Substitutions in a minibinder against a ComEA family protein

The binder covers two glycine-containing loops and the adjoining helix ends of a ComEA family DNA-binding protein from Bacillales. This surface offers exposed backbone groups, threonine hydroxyls and several basic side chains.

Target sequence: MTQNDDNNKSGHSKSLNSSSTNKVNINTASETELLKIPGVGPTKVREIIDYRQKNNTFHSIEDLKNIKGIGDKTFERIKEYVTT

Starting binder, 94 residues: SEMKEIVVNNRLGLLPNVADGEDSEEDVILDIMNLLDIAARDEGGDPDATTTEVIDRVIAAVEASGENVALNKRILRTAKRRQLARGRLRRLLQ

Computed backbone of the complex, before any changes:
């Protein structure tokens, strides 16, 4: 068992094809945590934060497709890294 | 720094968004530039050195992948040039 498992995603989980461990919660994650989602940069982080406030949070991960620049292909790549 | 590693991994994910036509090249360049700022602030030291190191690492990963190499290298080189120019301007205005 490693100490790095509990809160160090960047140092331990650099895999682009990781399983469902250490998913980022799109309703509660900090901006720094949201940046760990591949393909989600500072612009999309801002839009995710704004979406939380305007839409009474995300009700499912599919709501990410409401974010500009997150279409079907982008969503298919990131869906394994996120949760609600 | 931890942010440097996050930025390297995130850039690999941003580039397919352009190739897929779901994000514009310009918006991704701006996101890359802003990620470079975050990494430089987190690391400290010379922000231009951080920019160069991160971009070179991502270019190497793009070349190893073989996917959309010409497009992705153009995006990365443009982001590097604009970030370095932005850094020079910021220092002049300090």
């Amino acid at each position: 068992m490693t100490q790095n498992d509990d809160n160090n995603k960047s140092g331990h989980s650099k895999s682009l094809n990781s399983s469902s461990t250490n998913k980022v919660n799109i309703n509660t994650a900090s901006e720094t945590e949201l940046l760990k989602i591949p393909g989600v940069g500072p612009t999309k982080v801002r839009e995710i934060i704004d979406y939380r406030q305007k839409n009474n949070t995300f009700h499912s991960i599919e709501d990410l497709k409401n974010i500009k620049g997150i279409g079907d292909k982008t969503f298919e790549r990131i869906k394994e890294y996120v949760t609600t | 720094s931890e942010m440097k590693e996050i930025v390297v991994n995130n850039r690999l994910g941003l580039l397919p968004n352009v190739a897929d036509g779901e994000d514009s090249e310009e918006d991704v360049i701006l996101d890359i530039m802003n990620l470079l700022d975050i990494a430089a602030r987190d690391e400290g030291g010379d922000p231009d050195a951080t920019t160069t190191e991160v971009i070179d690492r991502v270019i190497a990963a793009v070349e190893a992948s073989g996917e959309n190499v010409a497009l992705n290298k153009r995006i990365l080189r443009t982001a590097k040039r604009r970030q370095l120019a932005r850094g020079r301007l910021r220092r002049l205005l300090q």

The binder meets this surface with its first two helices and the loop between them. All structures and binding effects described here are computed, and none is measured. Each mutant is built on and compared with the template, meaning the best design so far.

1. The V8L+P16R mutant's predicted affinity for the target is higher than that of the starting template. In the binder's first helix, position 8 has no lasting target contact either way, and Arg16 lies against target Arg77 as the proline did. The contacts do not explain the gain, though replacing proline and valine may steady the helix. Both substitutions are carried forward.

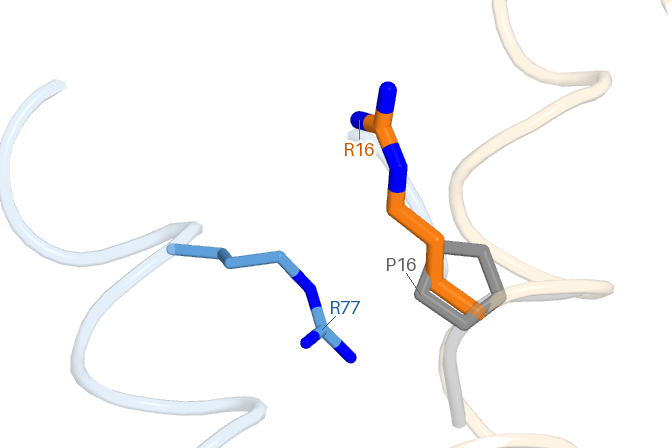
P16R beside target Arg77, with the old side chain gray, the new one orange and target residues blue. Only one of the repeated predictions is pictured each time, with dashes for its possible hydrogen bonds; some don't hold up in repeat predictions, and the text doesn't count them.

2. Once G13L+D20Y is introduced, the modelled interaction weakens. Leu13, in the first helix, reaches target Pro38 and Arg77, which the glycine only grazed. Tyr20 hydrogen-bonds to Arg77 where the aspartate formed a salt bridge, and binder Asn10 loses its bond to the target's Ile37 backbone. The added bulk apparently does not repay these polar losses.

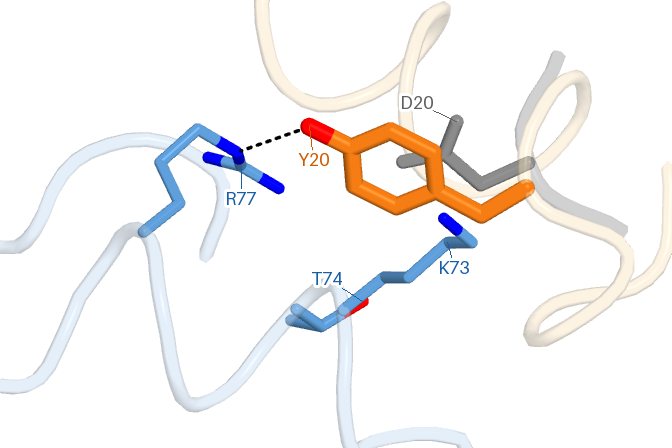
D20Y with target Lys73, Thr74 and Arg77.

3. N17D is predicted to be detrimental to binding. Binder Asn17, in the first helix, hydrogen-bonds to target Thr74, Arg77 and the Gly39 backbone. Aspartate keeps Thr74 and forms a salt bridge with Arg77 but loses Gly39, while binder Glu22 loses its bond to the target's Lys73 backbone. An amide can donate a hydrogen bond as well as accept one, which probably matters more here than charge.

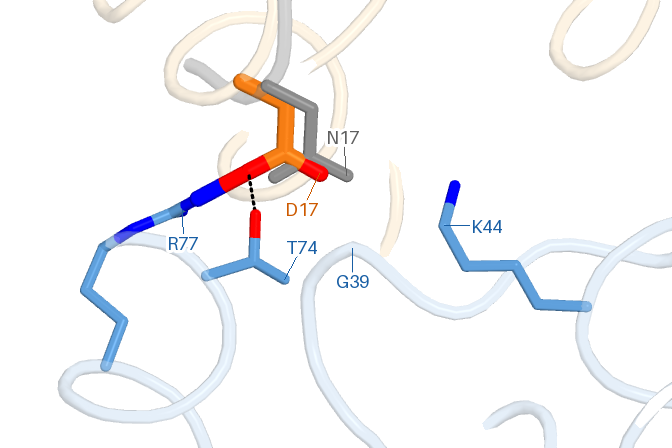
N17D with target Gly39, Lys44, Thr74 and Arg77.

4. The I6Y+L14Q mutant's computed affinity is lower than the template's. Tyr6 keeps the isoleucine's contacts with target Leu35 and Lys36 and adds a hydrogen bond to the backbone of that leucine. Gln14 rests on target Gly39 as Leu14 did. No lost contact accounts for the decline, but one or both of these first-helix sites may prefer an aliphatic side chain.

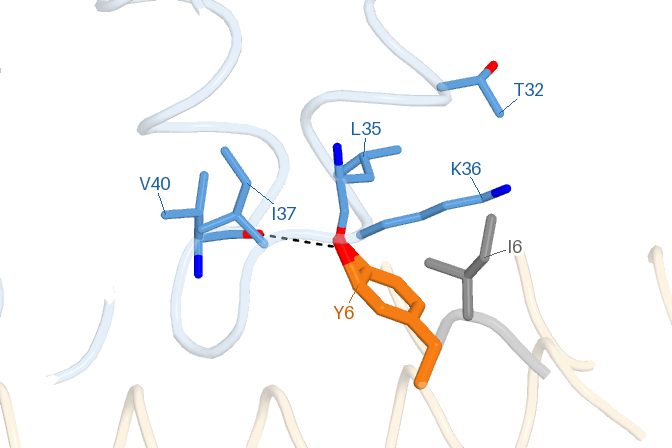
I6Y with target Thr32, Leu35, Lys36 and Ile37.

5. With L14G+D23G, the predicted interaction weakens. Gly14 hardly reaches target Gly39, which the leucine covered, and Gly23, in the binder's loop, gives up the salt bridge to target Lys44. Either loss could be responsible, as could the flexibility that glycine brings.

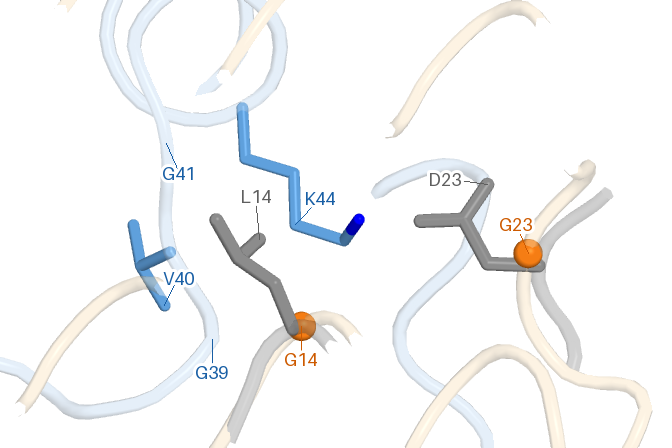
L14G+D23G with target Gly39, Val40, Gly41 and Lys44.

6. E22D+D23E is expected to be roughly neutral, and the template stays. Binder Glu22 sits at the start of a target helix, hydrogen-bonding to the backbone from Gly71 through Thr74 and to the Thr74 side chain. The shorter aspartate keeps Gly71 and Thr74 but loses the backbone of Asp72 and Lys73. Glu23 preserves the salt bridge to target Lys44 and lies along that side chain, so a small loss and a small gain may cancel.

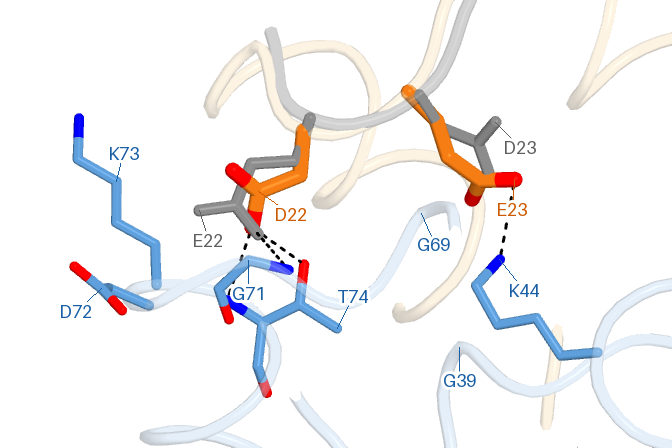
E22D+D23E with target Lys44 and Gly71 through Thr74.

7. For N10Y+D20E, predicted affinity falls below the template's. Binder Asn10, in the first helix, hydrogen-bonds to the target backbone at Leu35, Ile37, Gly39 and Val40. Tyrosine spreads over Leu35 through Pro38 but bonds only to the backbone of Leu35 and Lys36. Since Glu20 retains the aspartate's contacts with target Lys73 and Arg77, losing the compact amide is the likelier cause, though it is not isolated.

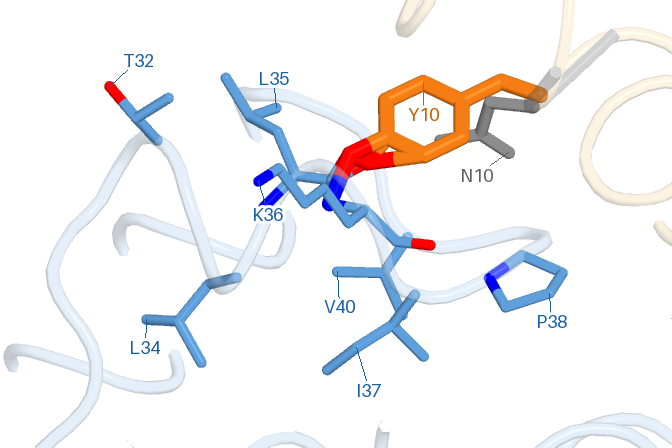
N10Y with target Leu35 through Pro38 and Val40, the old binder laid onto the new pose.

8. Once D31S+I38A is introduced, the modelled interaction weakens sharply, and the binder can no longer be placed reliably. Asp31, in its second helix, had nestled against target Gly41 and Pro42 and bonded to the backbone and side chain of Thr43. Binder Ile38 had only brushed target Leu35 and Pro42. Serine may be a poor replacement for a carboxylate at the start of this target helix, although the alanine could also loosen the binder's fold.

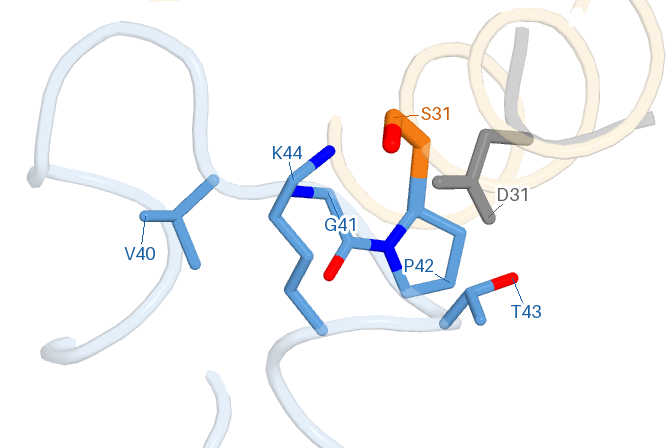
D31S with target Val40 through Lys44.

9. N17Y+E22S is predicted to be severely detrimental, leaving no trustworthy model of the complex. It removes both the binder amide linking target Gly39, Thr74 and Arg77 and the carboxylate holding the target backbone from Gly71 to Thr74. These anchors share Thr74, so losing them together plausibly releases this side of the interface.

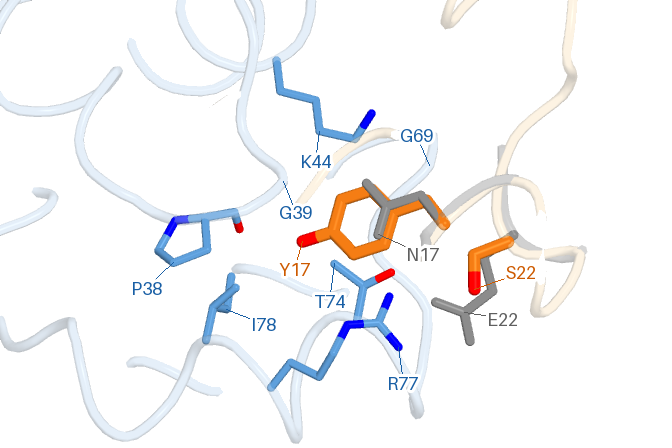
N17Y+E22S laid onto the earlier design's pose, with target Gly39, Lys44, Thr74 and Arg77.

10. The N17H+D31E mutant's expected affinity is lower than the template's. His17 still bonds to target Gly39 and Thr74, but no longer to Arg77. Glu31 keeps target Thr43 and reaches the Lys44 backbone, yet leaves Pro42, which binder Ile38 now touches. Both replacements offer similar chemistry in a larger shape, suggesting that fit matters at one or both sites.

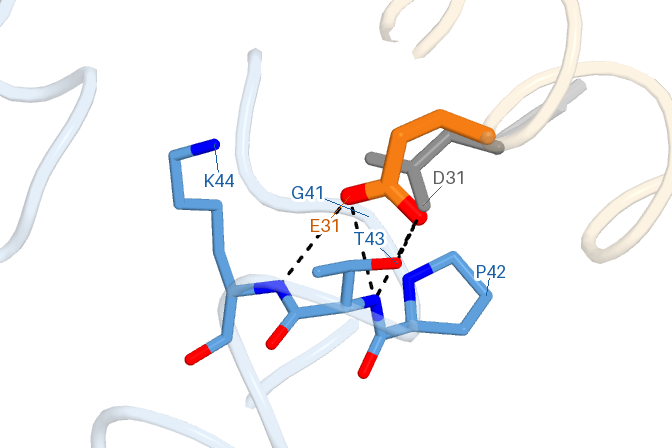
D31E with target Gly41, Pro42, Thr43 and Lys44.

11. With I6L, the computed interaction persists essentially unaltered, and the template keeps isoleucine. Leucine covers the same target residues, Leu35 and Lys36, so either aliphatic shape seems adequate. The salt bridge from binder Glu2 to target Lys36 disappears, suggesting that it contributes little.

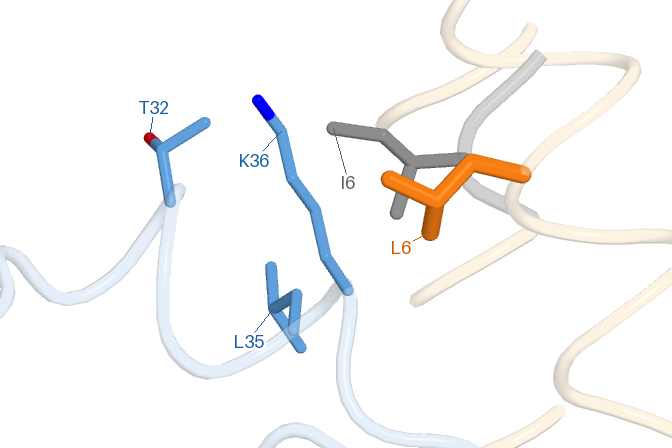
I6L with target Thr32, Leu35 and Lys36.

12. R16E+N17I is likely, by prediction, to be detrimental to binding. Glu16 gains a salt bridge with target Arg77, while Ile17 touches target Gly39 and Thr74 without any of the asparagine's hydrogen bonds. The new charge pair apparently cannot make up for a nonpolar side chain among these polar groups.

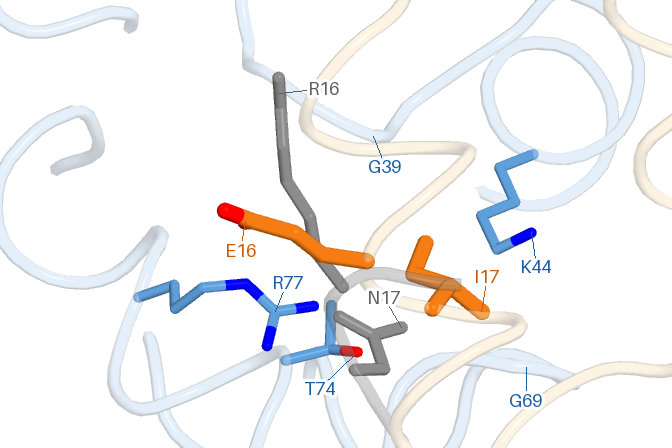
R16E+N17I with target Gly39, Thr74 and Arg77.

13. The E22K mutant's predicted affinity is far lower than the template's, and no dependable binding arrangement emerges. The first turn of a helix exposes backbone NH groups and carries a partial positive charge. The binder's glutamate complements both at target Gly71 to Thr74, whereas lysine cannot accept those hydrogen bonds and would bring positive charge near target Lys73. This probably explains why lysine is so costly where aspartate was tolerated.

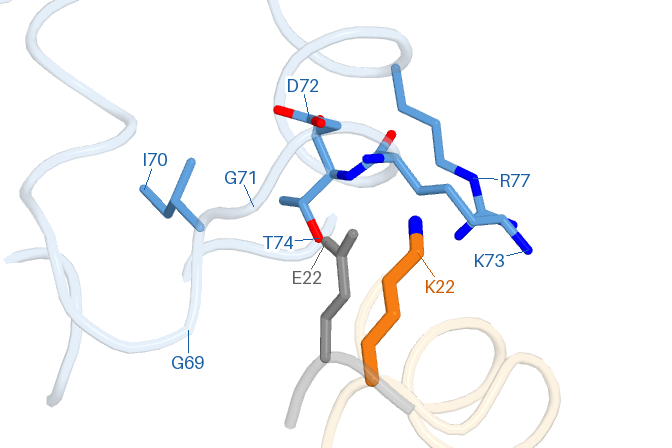
E22K with target Gly71 through Thr74 and Arg77.

14. Once N17Y+L35I is introduced, the modelled interaction weakens. Tyr17 leans against target Gly39, Lys44 and Thr74 but makes none of the asparagine's hydrogen bonds, the probable cost. Binder Ile35, in the second helix, meets target Pro42 as the leucine did. A complex still forms in the model, which suggests that E22S contributed to the larger loss in mutant 9.

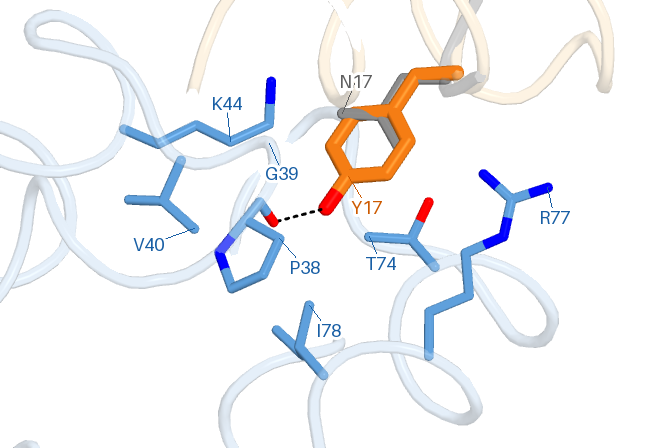
N17Y with target Gly39, Lys44, Thr74 and Arg77.

15. D23E+N34D is predicted to be beneficial, and both substitutions enter the template. Glu23 keeps the salt bridge to target Lys44, and Asp34, in the binder's second helix, touches target Pro42 as the asparagine did. The contacts offer no explanation. Extra negative charge may suit this basic surface, but neither substitution is tested alone, and D23E brought no net gain alongside E22D.

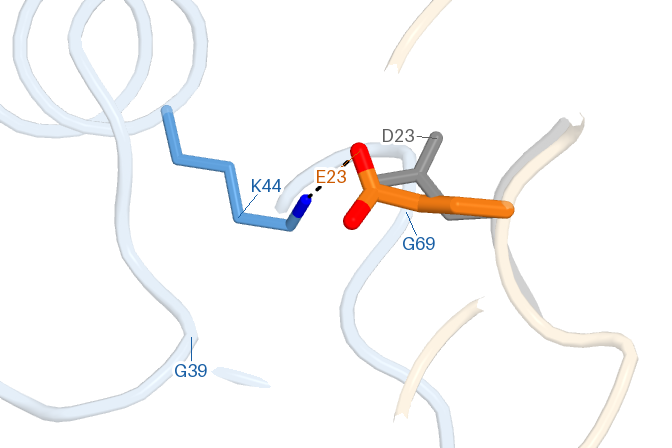
D23E with target Gly39, Lys44 and Gly69.

16. The R11I mutant's computed affinity is much higher than the template's, and it becomes the new template. Neither side chain at this first-helix position makes a sustained target contact, but binder Leu35 now reaches the target's Leu35. The effect is presumably indirect: isoleucine may settle the binder's helices against each other, or losing a positive charge may ease the approach to a basic surface.

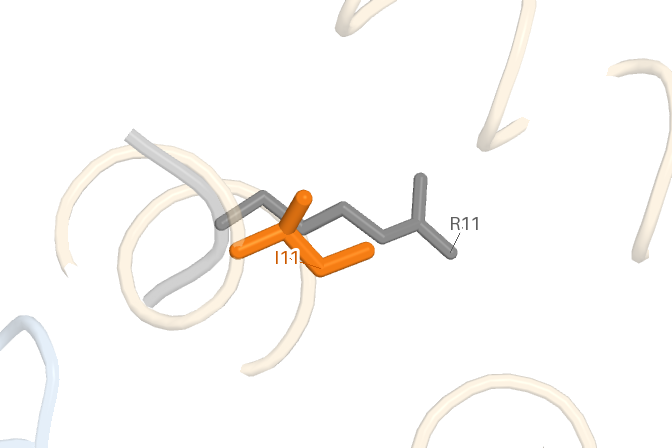
R11I, with no target residue close enough to be drawn.

17. With R16Q+A49R, the predicted interaction stays about the same, and neither substitution is kept. Gln16 remains against target Arg77 and removes the close approach of two positive charges, while position 49, in the binder's third helix, stays clear of the target. Unless the substitutions offset each other, that repulsion costs little, and arginine is not specifically needed at 16.

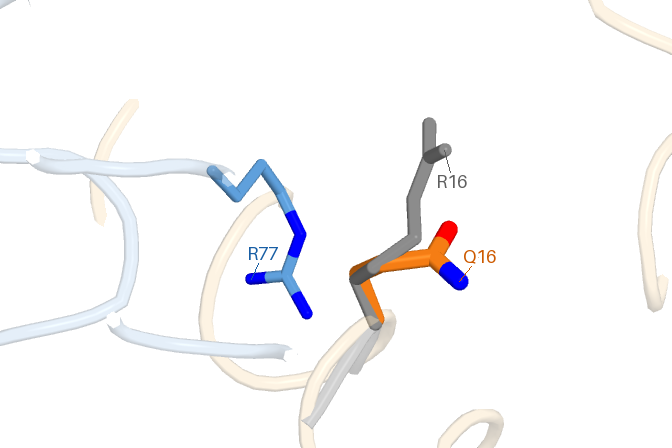
R16Q beside target Arg77.

18. D20L+D31L is expected to be severely detrimental to binding. Leu20 still touches target Lys73 but loses the Arg77 salt bridge, and Leu31 only skims target Pro42 and Thr43, without the aspartate's hydrogen bonds. Binder Glu22 also loses the target backbone at Gly71 and Asp72, and binder Asp34 leaves Pro42. Leucine is close to aspartate in size, so the missing carboxylates are the likely cause.

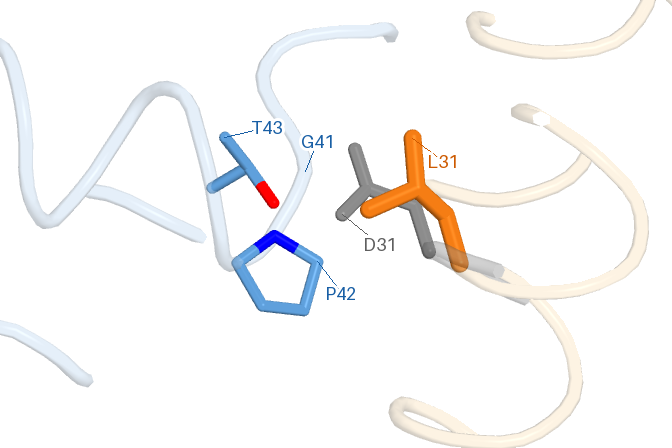
D31L with target Gly41, Pro42 and Thr43.

The best design overall is mutant 16, carrying V8L+R11I+P16R+D23E+N34D. It is predicted to bind far better than the starting design, and its interface is modelled with confidence.

Final binder: SEMKEIVLNNILGLLRNVADGEESEEDVILDIMDLLDIAARDEGGDPDATTTEVIDRVIAAVEASGENVALNKRILRTAKRRQLARGRLRRLLQ

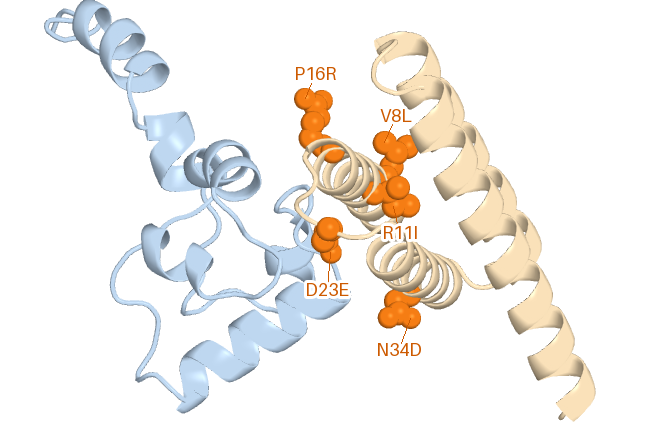
The final complex, with the target pale blue, the binder pale orange and side chains that differ from the start as orange spheres.

Against this target, the predictions favor carboxylates at the starts of two target helices: binder Glu22 at Gly71 to Thr74, where aspartate seems tolerable, and binder Asp31 at Gly41 to Thr43. They also favor compact amides, with binder Asn10 bonding to the target backbone between Leu35 and Val40, and binder Asn17 linking target Gly39, Thr74 and Arg77. Acidic side chains at binder positions 20 and 23 pair with target Arg77 and Lys44.

Around this polar core, the models favor aliphatic residues: binder Ile6 or Leu6 against target Leu35 and Lys36, binder Leu14 over target Gly39, and binder Leu35 against target Pro42 and Leu35. Isoleucine at binder position 11 is favored even without touching the target. Most other preferences rest on paired substitutions and are less certain. The predictions argue against a positive charge at 22, against replacing Asn17, and against trading the anchoring amides and carboxylates for aromatic, nonpolar or very small side chains.